# Antibody Fv variants against a bacterial DNA-binding helix-turn-helix protein

The target, a bacterial DNA-binding helix-turn-helix protein: MSSFGDKVKKLRKEKGWSQDEFASKIGVHGRHIGKYENGSTMPNSETVIKMAKVFEVSTDYLLLGEGNANPTSKIRDQALLKEFEIVDQMNDKDREVIKSLIDAFIKKGRMEQVLGK

The starting Fv, numbered sequentially along each chain: VH: EVQLLESGGGLVQPGGSLRLSCAASGFTFSFYTMSWVRQAPGKGLEWVSSISGYYGNTYYADSVKGRFTISRDNSKNTLYLQMNSLRAEDTAVYYCARGPLVTIGSLYAMGVWGQGTTVTVSS VL: QAVLTQPASLSASPGASASLTCTLRSGISVGDNFIYWYQQKPGSPPQYLLRYYSDSDKQQGSGVPSRFSGSKDASANAGILLISGLQSEDEADYYCMIVHSDAKVFGGGTKLTVL

The two are predicted to dock like this:
């Protein structure tokens, strides 16, 4: 599990931002970014919300490592989301097999509810 | 099966306008960053524009800022590129490309590409 | 000044290795950047090969053989795509890409010829 600072640094680098560029996007001085990334200072809640917005991730993902990275997704299990990422990158044949398995278990669960099991 | 199918290319005069479409199927469109990448005849790849899935943030290459507008309609699983004030240097094959689902470690890889649609800007 | 510079062409023999370089402009450190690589064969769209940041943070594209690998040469400020055991189907154009200030920036591409 990455620290908050390590996660912020990686997200910034994936965007190709300098620390000053990131600071400008969230309305802080550039010197604060270094402190956030090395863990010597925690940003306040307003700053965390701005970080989540510019990184396009949920605040839960940013702060806790829980929930999902995609703020519009209702899937809260991060391990499951990572597995879906792997499945999404599989060849079409294997991906369709996994989709069929998921559908079968969903239909099985609905049938068990109807039958009171 | 994941598919991206571009359309709307054609021959247009300089100063004209054209709208490209990219029909997406086989995946949850709204979760993905989508991009346009172009390739002029005999030349390399040039990124044109991207639009994120969550906030709908838009990004443009300097060569197209103010002339091109990227948009998406998540209810139709369709990506658009509105191209205005077209110039001869906009002549290219335009590809639609899909980024990754989750951003950890692979945020900007364009792993799925369409076949492209050709835009020719000529008198 | 170009952000990414690639040699225009490279030739190598079947079974040999090819090392394709992607040099970043002065002021942009290869150590701070994720380097993305794409292959394009004539008449086809590009295909994603791999991404390299470090040996502990890298990703192979779906279906891409392990004989394709990424690395960095910090002294040259360059990303490197290594193709070992060259096959005739590896003859293609190869592009590197970085993300710089939210922009995706491609190199000019290297035409690899397998002789």
């Amino acid at each position: 599990m990455s620290s908050f600072g390590d996660k912020v640094k990686k997200l910034r680098k994936e965007k190709g931002w300098s620390q000053d560029e990131f600071a400008s996007k969230i309305g802080v001085h550039g010197r604060h970014i270094g402190k956030y990334e090395n863990g010597s200072t925690m940003p306040n809640s307003e700053t965390v919300i701005k970080m989540a917005k510019v990184f396009e991730v949920s605040t839960d993902y940013l702060l806790l490592g829980e929930g999902n990275a995609n703020p519009t997704s209702k899937i809260r299990d991060q391990a499951l989301l990572k597995e879906f990422e792997i499945v999404d990158q599989m060849n079409d044949k294997d991906r369709e097999v996994i989709k069929s398995l998921i559908d079968a278990f969903i239909k099985k669960g609905r049938m068990e509810q109807v039958l009171g099991k | 099966e994941v598919q991206l199918l571009e359309s709307g290319g054609g021959l247009v005069q300089p100063g004209g306008s054209l709208r490209l479409s990219c029909a997406a199927s086989g995946f949850t469109f709204s979760f993905y960053t989508m991009s346009w990448v172009r390739q002029a005849p005999g030349k390399g790849l040039e990124w044109v524009s991207s639009i994120s899935g969550y906030y709908g943030n838009t990004y443009y290459a300097d060569s197209v800022k103010g002339r091109f507008t990227i948009s998406r309609d998540n209810s139709k699983n369709t990506l658009y590129l509105q191209m205005n004030s077209l110039r001869a240097e906009d002549t290219a094959v335009y590809y639609c490309a899909r980024g990754p689902l989750v951003t950890i470690g692979s945020l900007y890889a364009m792993g799925v590409w369409g076949q492209g649609t050709t835009v020719t800007v000529s008198s | 000044q170009a952000v990414l510079t690639q040699p225009a062409s490279l030739s190598a023999s079947p079974g040999a290795s090819a090392s394709l370089t992607c040099t970043l402009r002065s002021g942009i450190s290869v150590g701070d950047n994720f380097i993305y690589w794409y292959q394009q064969k004539p008449g086809s769209p590009p295909q994603y090969l791999l991404r390299y940041y470090s040996d502990s943070d890298k990703q192979q594209g779906s279906g891409v053989p392990s004989r394709f690998s990424g690395s960095k040469d910090a002294s040259a400020n360059a990303g490197i795509l290594l193709i070992s055991g060259l096959q005739s189907e590896d003859e293609a154009d190869y592009y590197c890409m970085i993300v710089h200030s939210d922009a995706k920036v491609f190199g000019g591409g290297t035409k690899l010829t397998v002789l």

All structures and binding effects here are computed rather than measured, and would need experiments to confirm them.

## Heavy CDR-H2 and its neighbours

Round 1. With the starting Fv as the template, what does heavy Y55->K do in CDR-H2?

Prediction: The variant scores about level with the template, which is kept. The tyrosine rests against target K53, in a helix, and E56, in a loop. The pose shifts, and the lysine finds no lasting partner, even though its charge complements E56.

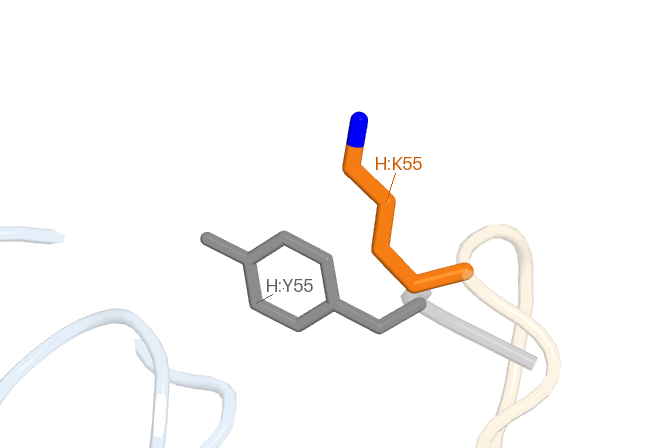
Heavy Y55->K, with the old side chain gray and the new one orange; target residues, blue in close-ups, are too distant to appear here. Each close-up shows one of several predicted models, with close polar atoms joined by dashes; the discussion ignores those that don't recur across predictions.

Round 2. What about heavy Y54->I, next door?

Prediction: Predicted affinity hardly moves, and the template stays. The tyrosine ring lies against target loop residues P71 and T72, whereas the isoleucine, in a shifted pose, has no steady contact. That packing seems to contribute little here.

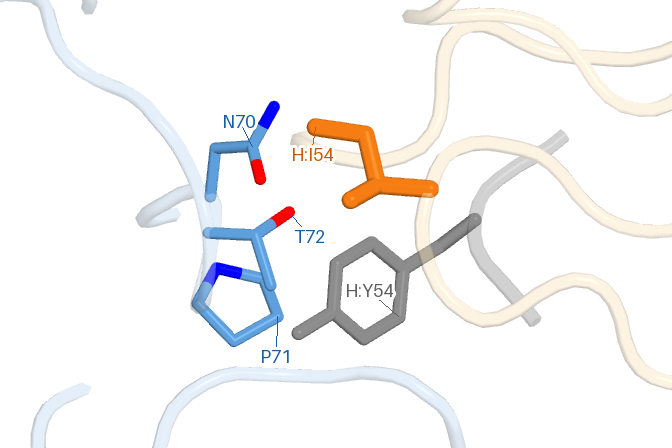
Heavy Y54->I beside target N70, P71 and T72.

Round 3. How does heavy N57->V fare together with heavy T103->K and I104->M in CDR-H3?

Prediction: The variant is expected to be a weaker binder and is set aside. In the template, heavy N57 lies against target E56 and hydrogen-bonds to it, heavy T103 has no steady contact, and heavy I104 grazes target K82. A valine side chain cannot make that hydrogen bond, but the variant cannot be placed reliably on the target, so the cause remains open.

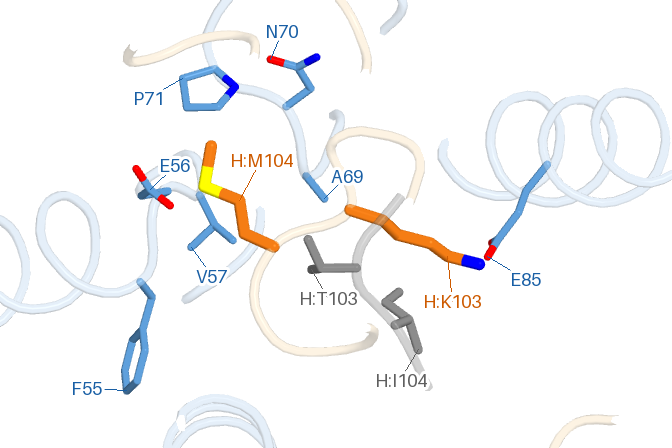
Heavy T103->K and I104->M laid onto the template's pose, near target E56, V57, A69 and P71.

Round 4. What happens with heavy N57->Q alone?

Prediction: Expected binding is about the same, so the template is unchanged. The longer amide loses the hydrogen bond to target E56 and only brushes it. As the pose shifts, heavy Y59 gains a hydrogen bond to target K15, which may offset the loss.

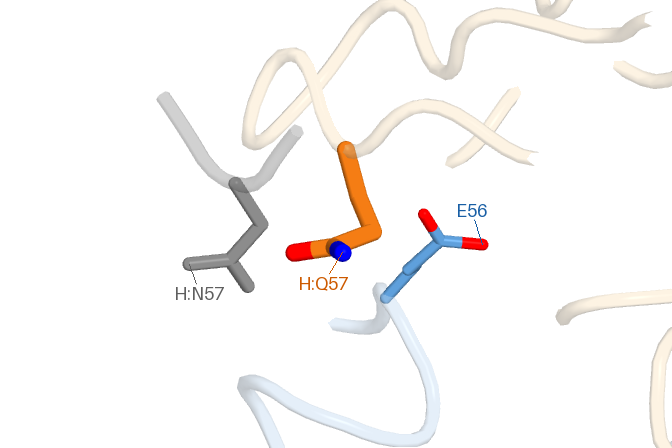
Heavy N57->Q beside target E56.

Round 5. And heavy Y55->Q combined with heavy N57->H?

Prediction: The pair scores about even with the template and is not carried forward. Histidine keeps the asparagine's hydrogen bond and packing with target E56, while glutamine only skims target K53 and E56, where the tyrosine rested. In the shifted pose, the backbone of heavy S106 gains a hydrogen bond to target E14.

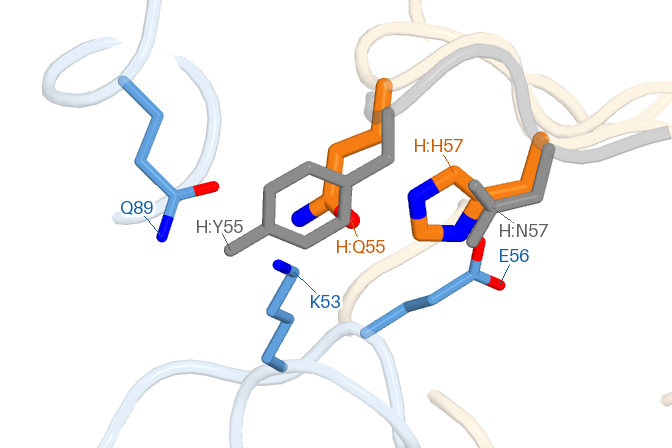
Heavy Y55->Q and N57->H with target K53, E56 and Q89.

## Heavy CDR-H3 and CDR-H1

Round 6. What comes of heavy I104->V and L107->G in CDR-H3?

Prediction: Predicted affinity rises sharply, and this variant becomes the template. Heavy L107 presses against target E14, in a helix, while the glycine barely reaches it. Heavy position 104 trades a faint contact with target K82 for one with target Y61. The pose shifts, and target K15 gains a hydrogen bond from heavy Y59 and a salt bridge from light D102. A less bulky loop may let both chains settle around that lysine, though neither edit is tested alone.

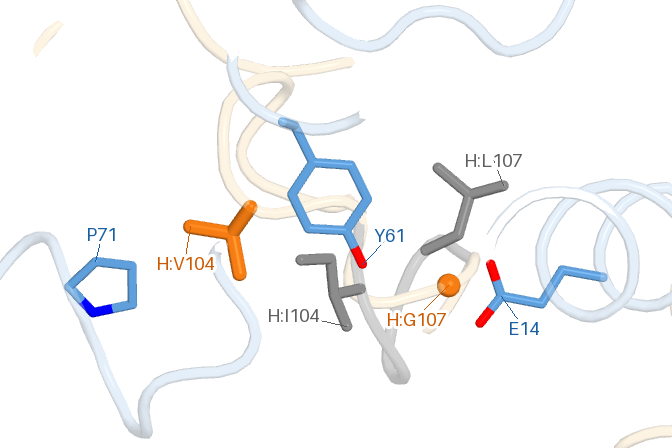
Heavy I104->V and L107->G with target E14, Y61 and P71.

Round 7. How does the template respond to heavy F31->V, S52->N and G107->D?

Prediction: The variant scores far below the template and is dropped. Beforehand, heavy F31 has no steady contact, heavy S52 sits against target E56, and heavy G107 grazes target E14. An aspartate there could repel E14, but the variant's pose is too uncertain to show this, and any of the edits could be responsible.

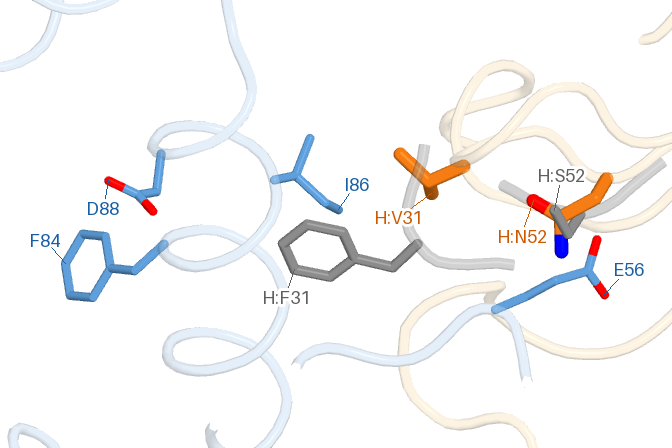
Heavy F31->V and S52->N with target E56, F84, I86 and D88.

Round 8. What does heavy T33->R do in CDR-H1?

Prediction: This variant is predicted to bind more tightly and becomes the template. The short threonine has no steady target contact, whereas the long, positive arginine forms a salt bridge with target E56. The pose shifts, so heavy V102 loses its packing against target V57, and light D102 no longer sits near the like charge of target E21. Both the new charge pair and the eased repulsion plausibly help.

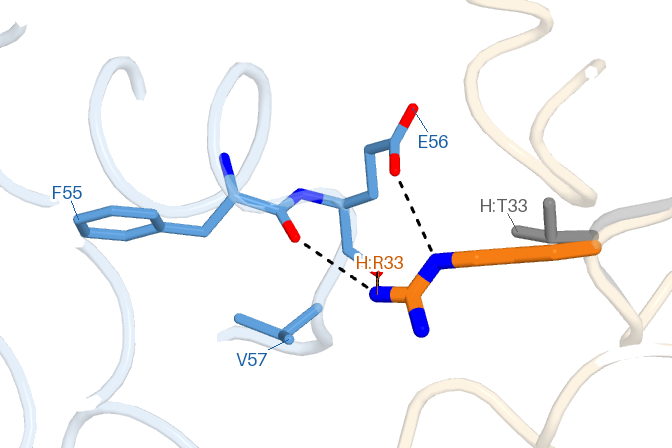
Heavy T33->R beside target F55, E56 and V57.

## Around target E56, E14 and K15

Round 9. What is the effect of heavy N57->D?

Prediction: Predicted affinity falls, and the template keeps its asparagine. That residue now hydrogen-bonds to the backbone of target K53 and lies against target E56. Aspartate is similar in shape, but its side chain cannot donate that bond and puts a negative charge near E56, a likely source of repulsion. The pose shifts, and heavy Y59 loses a hydrogen bond to the same glutamate.

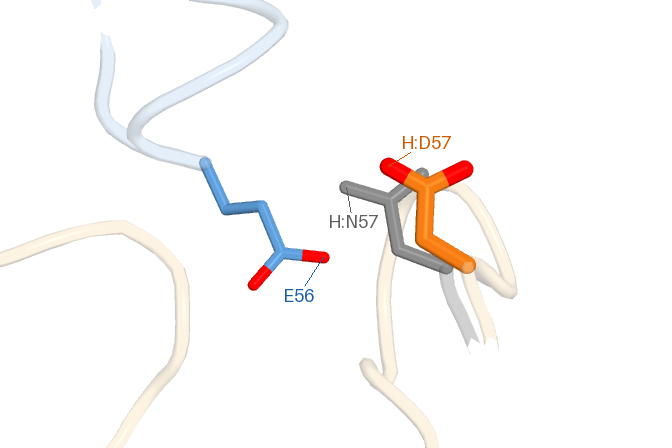
Heavy N57->D beside target E56.

Round 10. How does heavy N57->Y compare with the template?

Prediction: The two score about the same, and the edit is not kept. Tyrosine lies against target K53 and E56 without the asparagine's bond to the target backbone, and the shifted pose takes heavy S52 off E56. Ring packing may compensate, which suggests that charge matters more than size at this position.

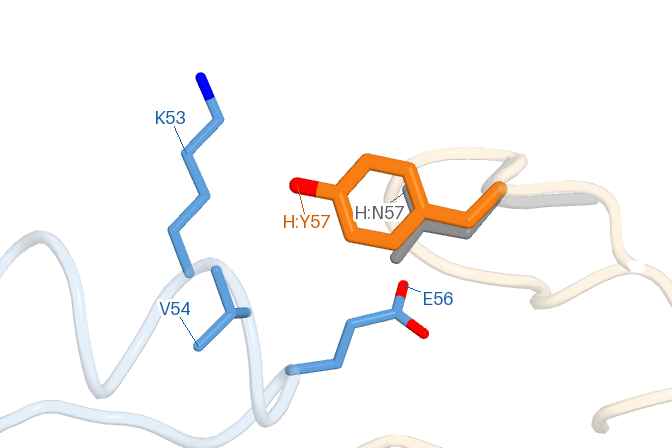
Heavy N57->Y with target K53, V54 and E56.

Round 11. What follows from heavy Y108->D in CDR-H3?

Prediction: The variant is expected to be a far weaker binder, so the tyrosine stays. Its ring lies across target E14 and K15 and its hydroxyl can form polar contacts; the residue hydrogen-bonds to K15. Aspartate only brushes E14. Light V99 also loses its packing with target E14, and light D102 its salt bridge with target K15. A small acid probably cannot replace a broad ring on this helix, especially beside a glutamate.

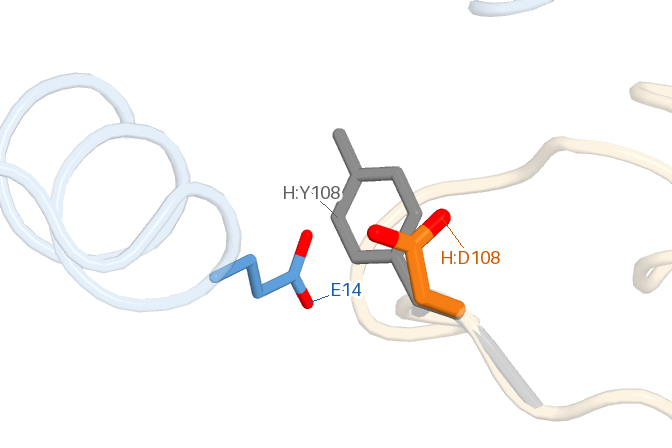
Heavy Y108->D beside target E14.

## Across the heavy and light loops

Round 12. What do heavy S52->G, heavy T103->P and light N33->Y do together?

Prediction: The variant scores above the template and takes its place. Glycine retains only a trace of the serine's contact with target E56. Proline rests against target loop residue A69 and the tyrosine grazes target G16, where neither predecessor has a steady contact. Heavy Y54 gains packing with target P71, and the backbone of heavy N57 hydrogen-bonds to target E56 as heavy Y59 loses its own bond there. Proline may also stiffen CDR-H3, but the gain cannot be assigned to one edit.

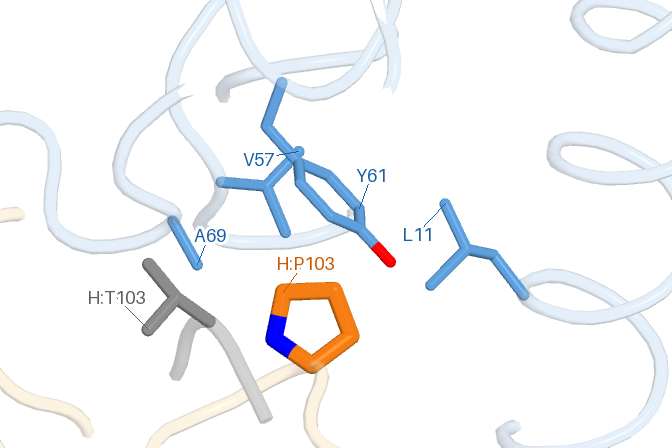
Heavy T103->P with target L11, V57, Y61 and A69.

Round 13. What about heavy G26->Y with heavy G53->N?

Prediction: Predicted affinity is essentially unchanged, and the template stays. Heavy position 26 loses its faint contact with target Q89, while heavy position 53 skims target E56 either way. The pose shifts, moving heavy Y54 from target P71 and T72 to E56, V57 and S58. Heavy R33 loses its salt bridge, for which the new packing may compensate.

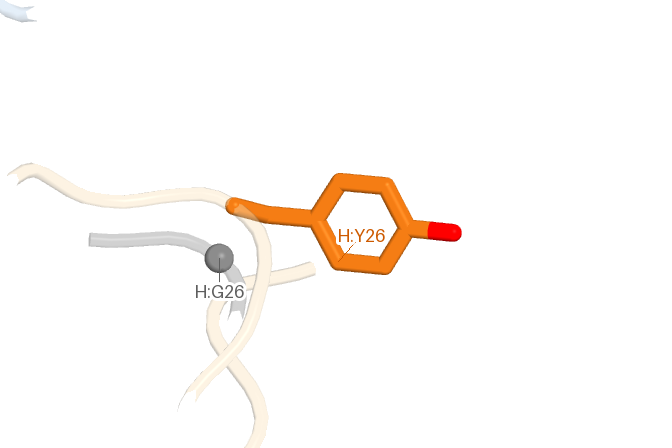
Heavy G26->Y, with no target residue near enough to draw.

Round 14. How does heavy G26->D fare?

Prediction: It scores on a par with the template and is not adopted. The light touch on target Q89 disappears. Heavy Y55 trades target P71 for A52, heavy Y54 leaves target T72, and target E56 gains a hydrogen bond from heavy Y59 while losing its salt bridge with heavy R33. These exchanges appear to balance, so that bridge may be replaceable.

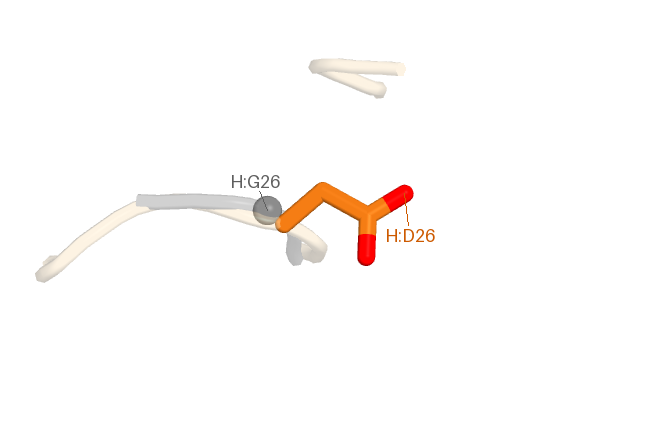
Heavy G26->D, with no target residue close enough to show.

Round 15. What happens when heavy R33->H is paired with light V99->D in CDR-L3?

Prediction: The variant is predicted to bind far more weakly, and the template stands. Histidine, shorter and mostly uncharged, loses the salt bridge to target E56. The valine sits against target E14 and K15, whereas aspartate only grazes them and G16. In the shifted pose, the backbones of heavy Y54 and Y55 gain hydrogen bonds to target E56, but heavy Y55 leaves target P71, light F34 leaves target K10, and light S101 loses its backbone bond with target K15. An acid near target E14 may be costly, though the edits are not tested separately.

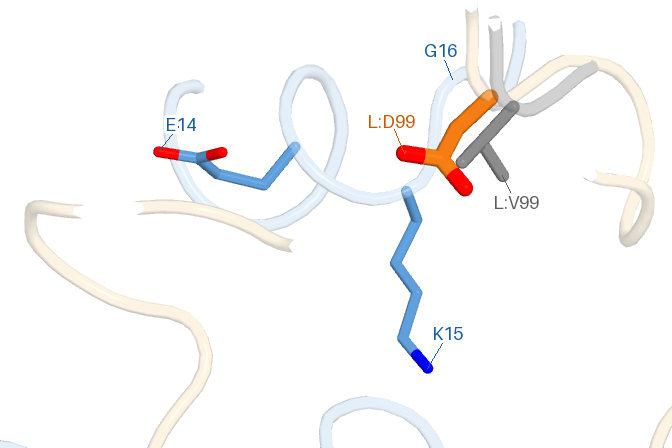
Light V99->D with target E14, K15 and G16.

## The whole interface

The best design overall comes from round 12 and is predicted to bind far more tightly than the start. It carries heavy T33->R, S52->G, T103->P, I104->V and L107->G, plus light N33->Y.

Its sequence: VH: EVQLLESGGGLVQPGGSLRLSCAASGFTFSFYRMSWVRQAPGKGLEWVSSIGGYYGNTYYADSVKGRFTISRDNSKNTLYLQMNSLRAEDTAVYYCARGPLVPVGSGYAMGVWGQGTTVTVSS VL: QAVLTQPASLSASPGASASLTCTLRSGISVGDYFIYWYQQKPGSPPQYLLRYYSDSDKQQGSGVPSRFSGSKDASANAGILLISGLQSEDEADYYCMIVHSDAKVFGGGTKLTVL

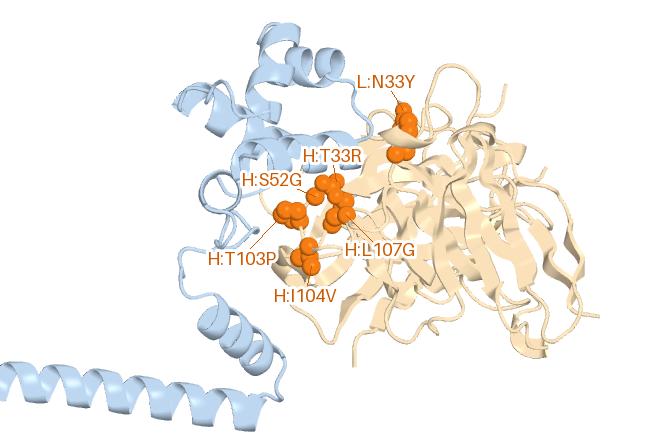
The final complex, with the target pale blue, the binder pale orange and side chains that differ from the start as orange spheres.

What does this target want from a binder?

Along the helix bearing target K10, K13, E14 and K15, the predictions favor aromatic and nonpolar packing from heavy Y108, light V99 and light F34, with the clearest evidence for Y108. Complementary charges surround them in the confidently modelled final interface: light D57, D32 and R51 pair with target K10, K13 and E14 respectively, and light D102 with target K15 and K25. Light S101 and D102 also hydrogen-bond to the target backbone. Those polar residues and light F34 are never edited, so their importance is inferred from the model.

Near target E56, the predictions favor arginine at heavy 33 and an uncharged residue capable of hydrogen bonding at heavy 57, while heavy 26, 54 and 55 tolerate the replacements tried. Valine at heavy 104 and glycine at heavy 107 are favored as a pair, and heavy G52, heavy P103 and light Y33 as a group.

The main thing to avoid is negative charge beside target E14 or E56. Every variant with aspartate at heavy 57, 107 or 108, or at light 99, is predicted to bind more weakly, although only those at heavy 57 and 108 isolate the edit.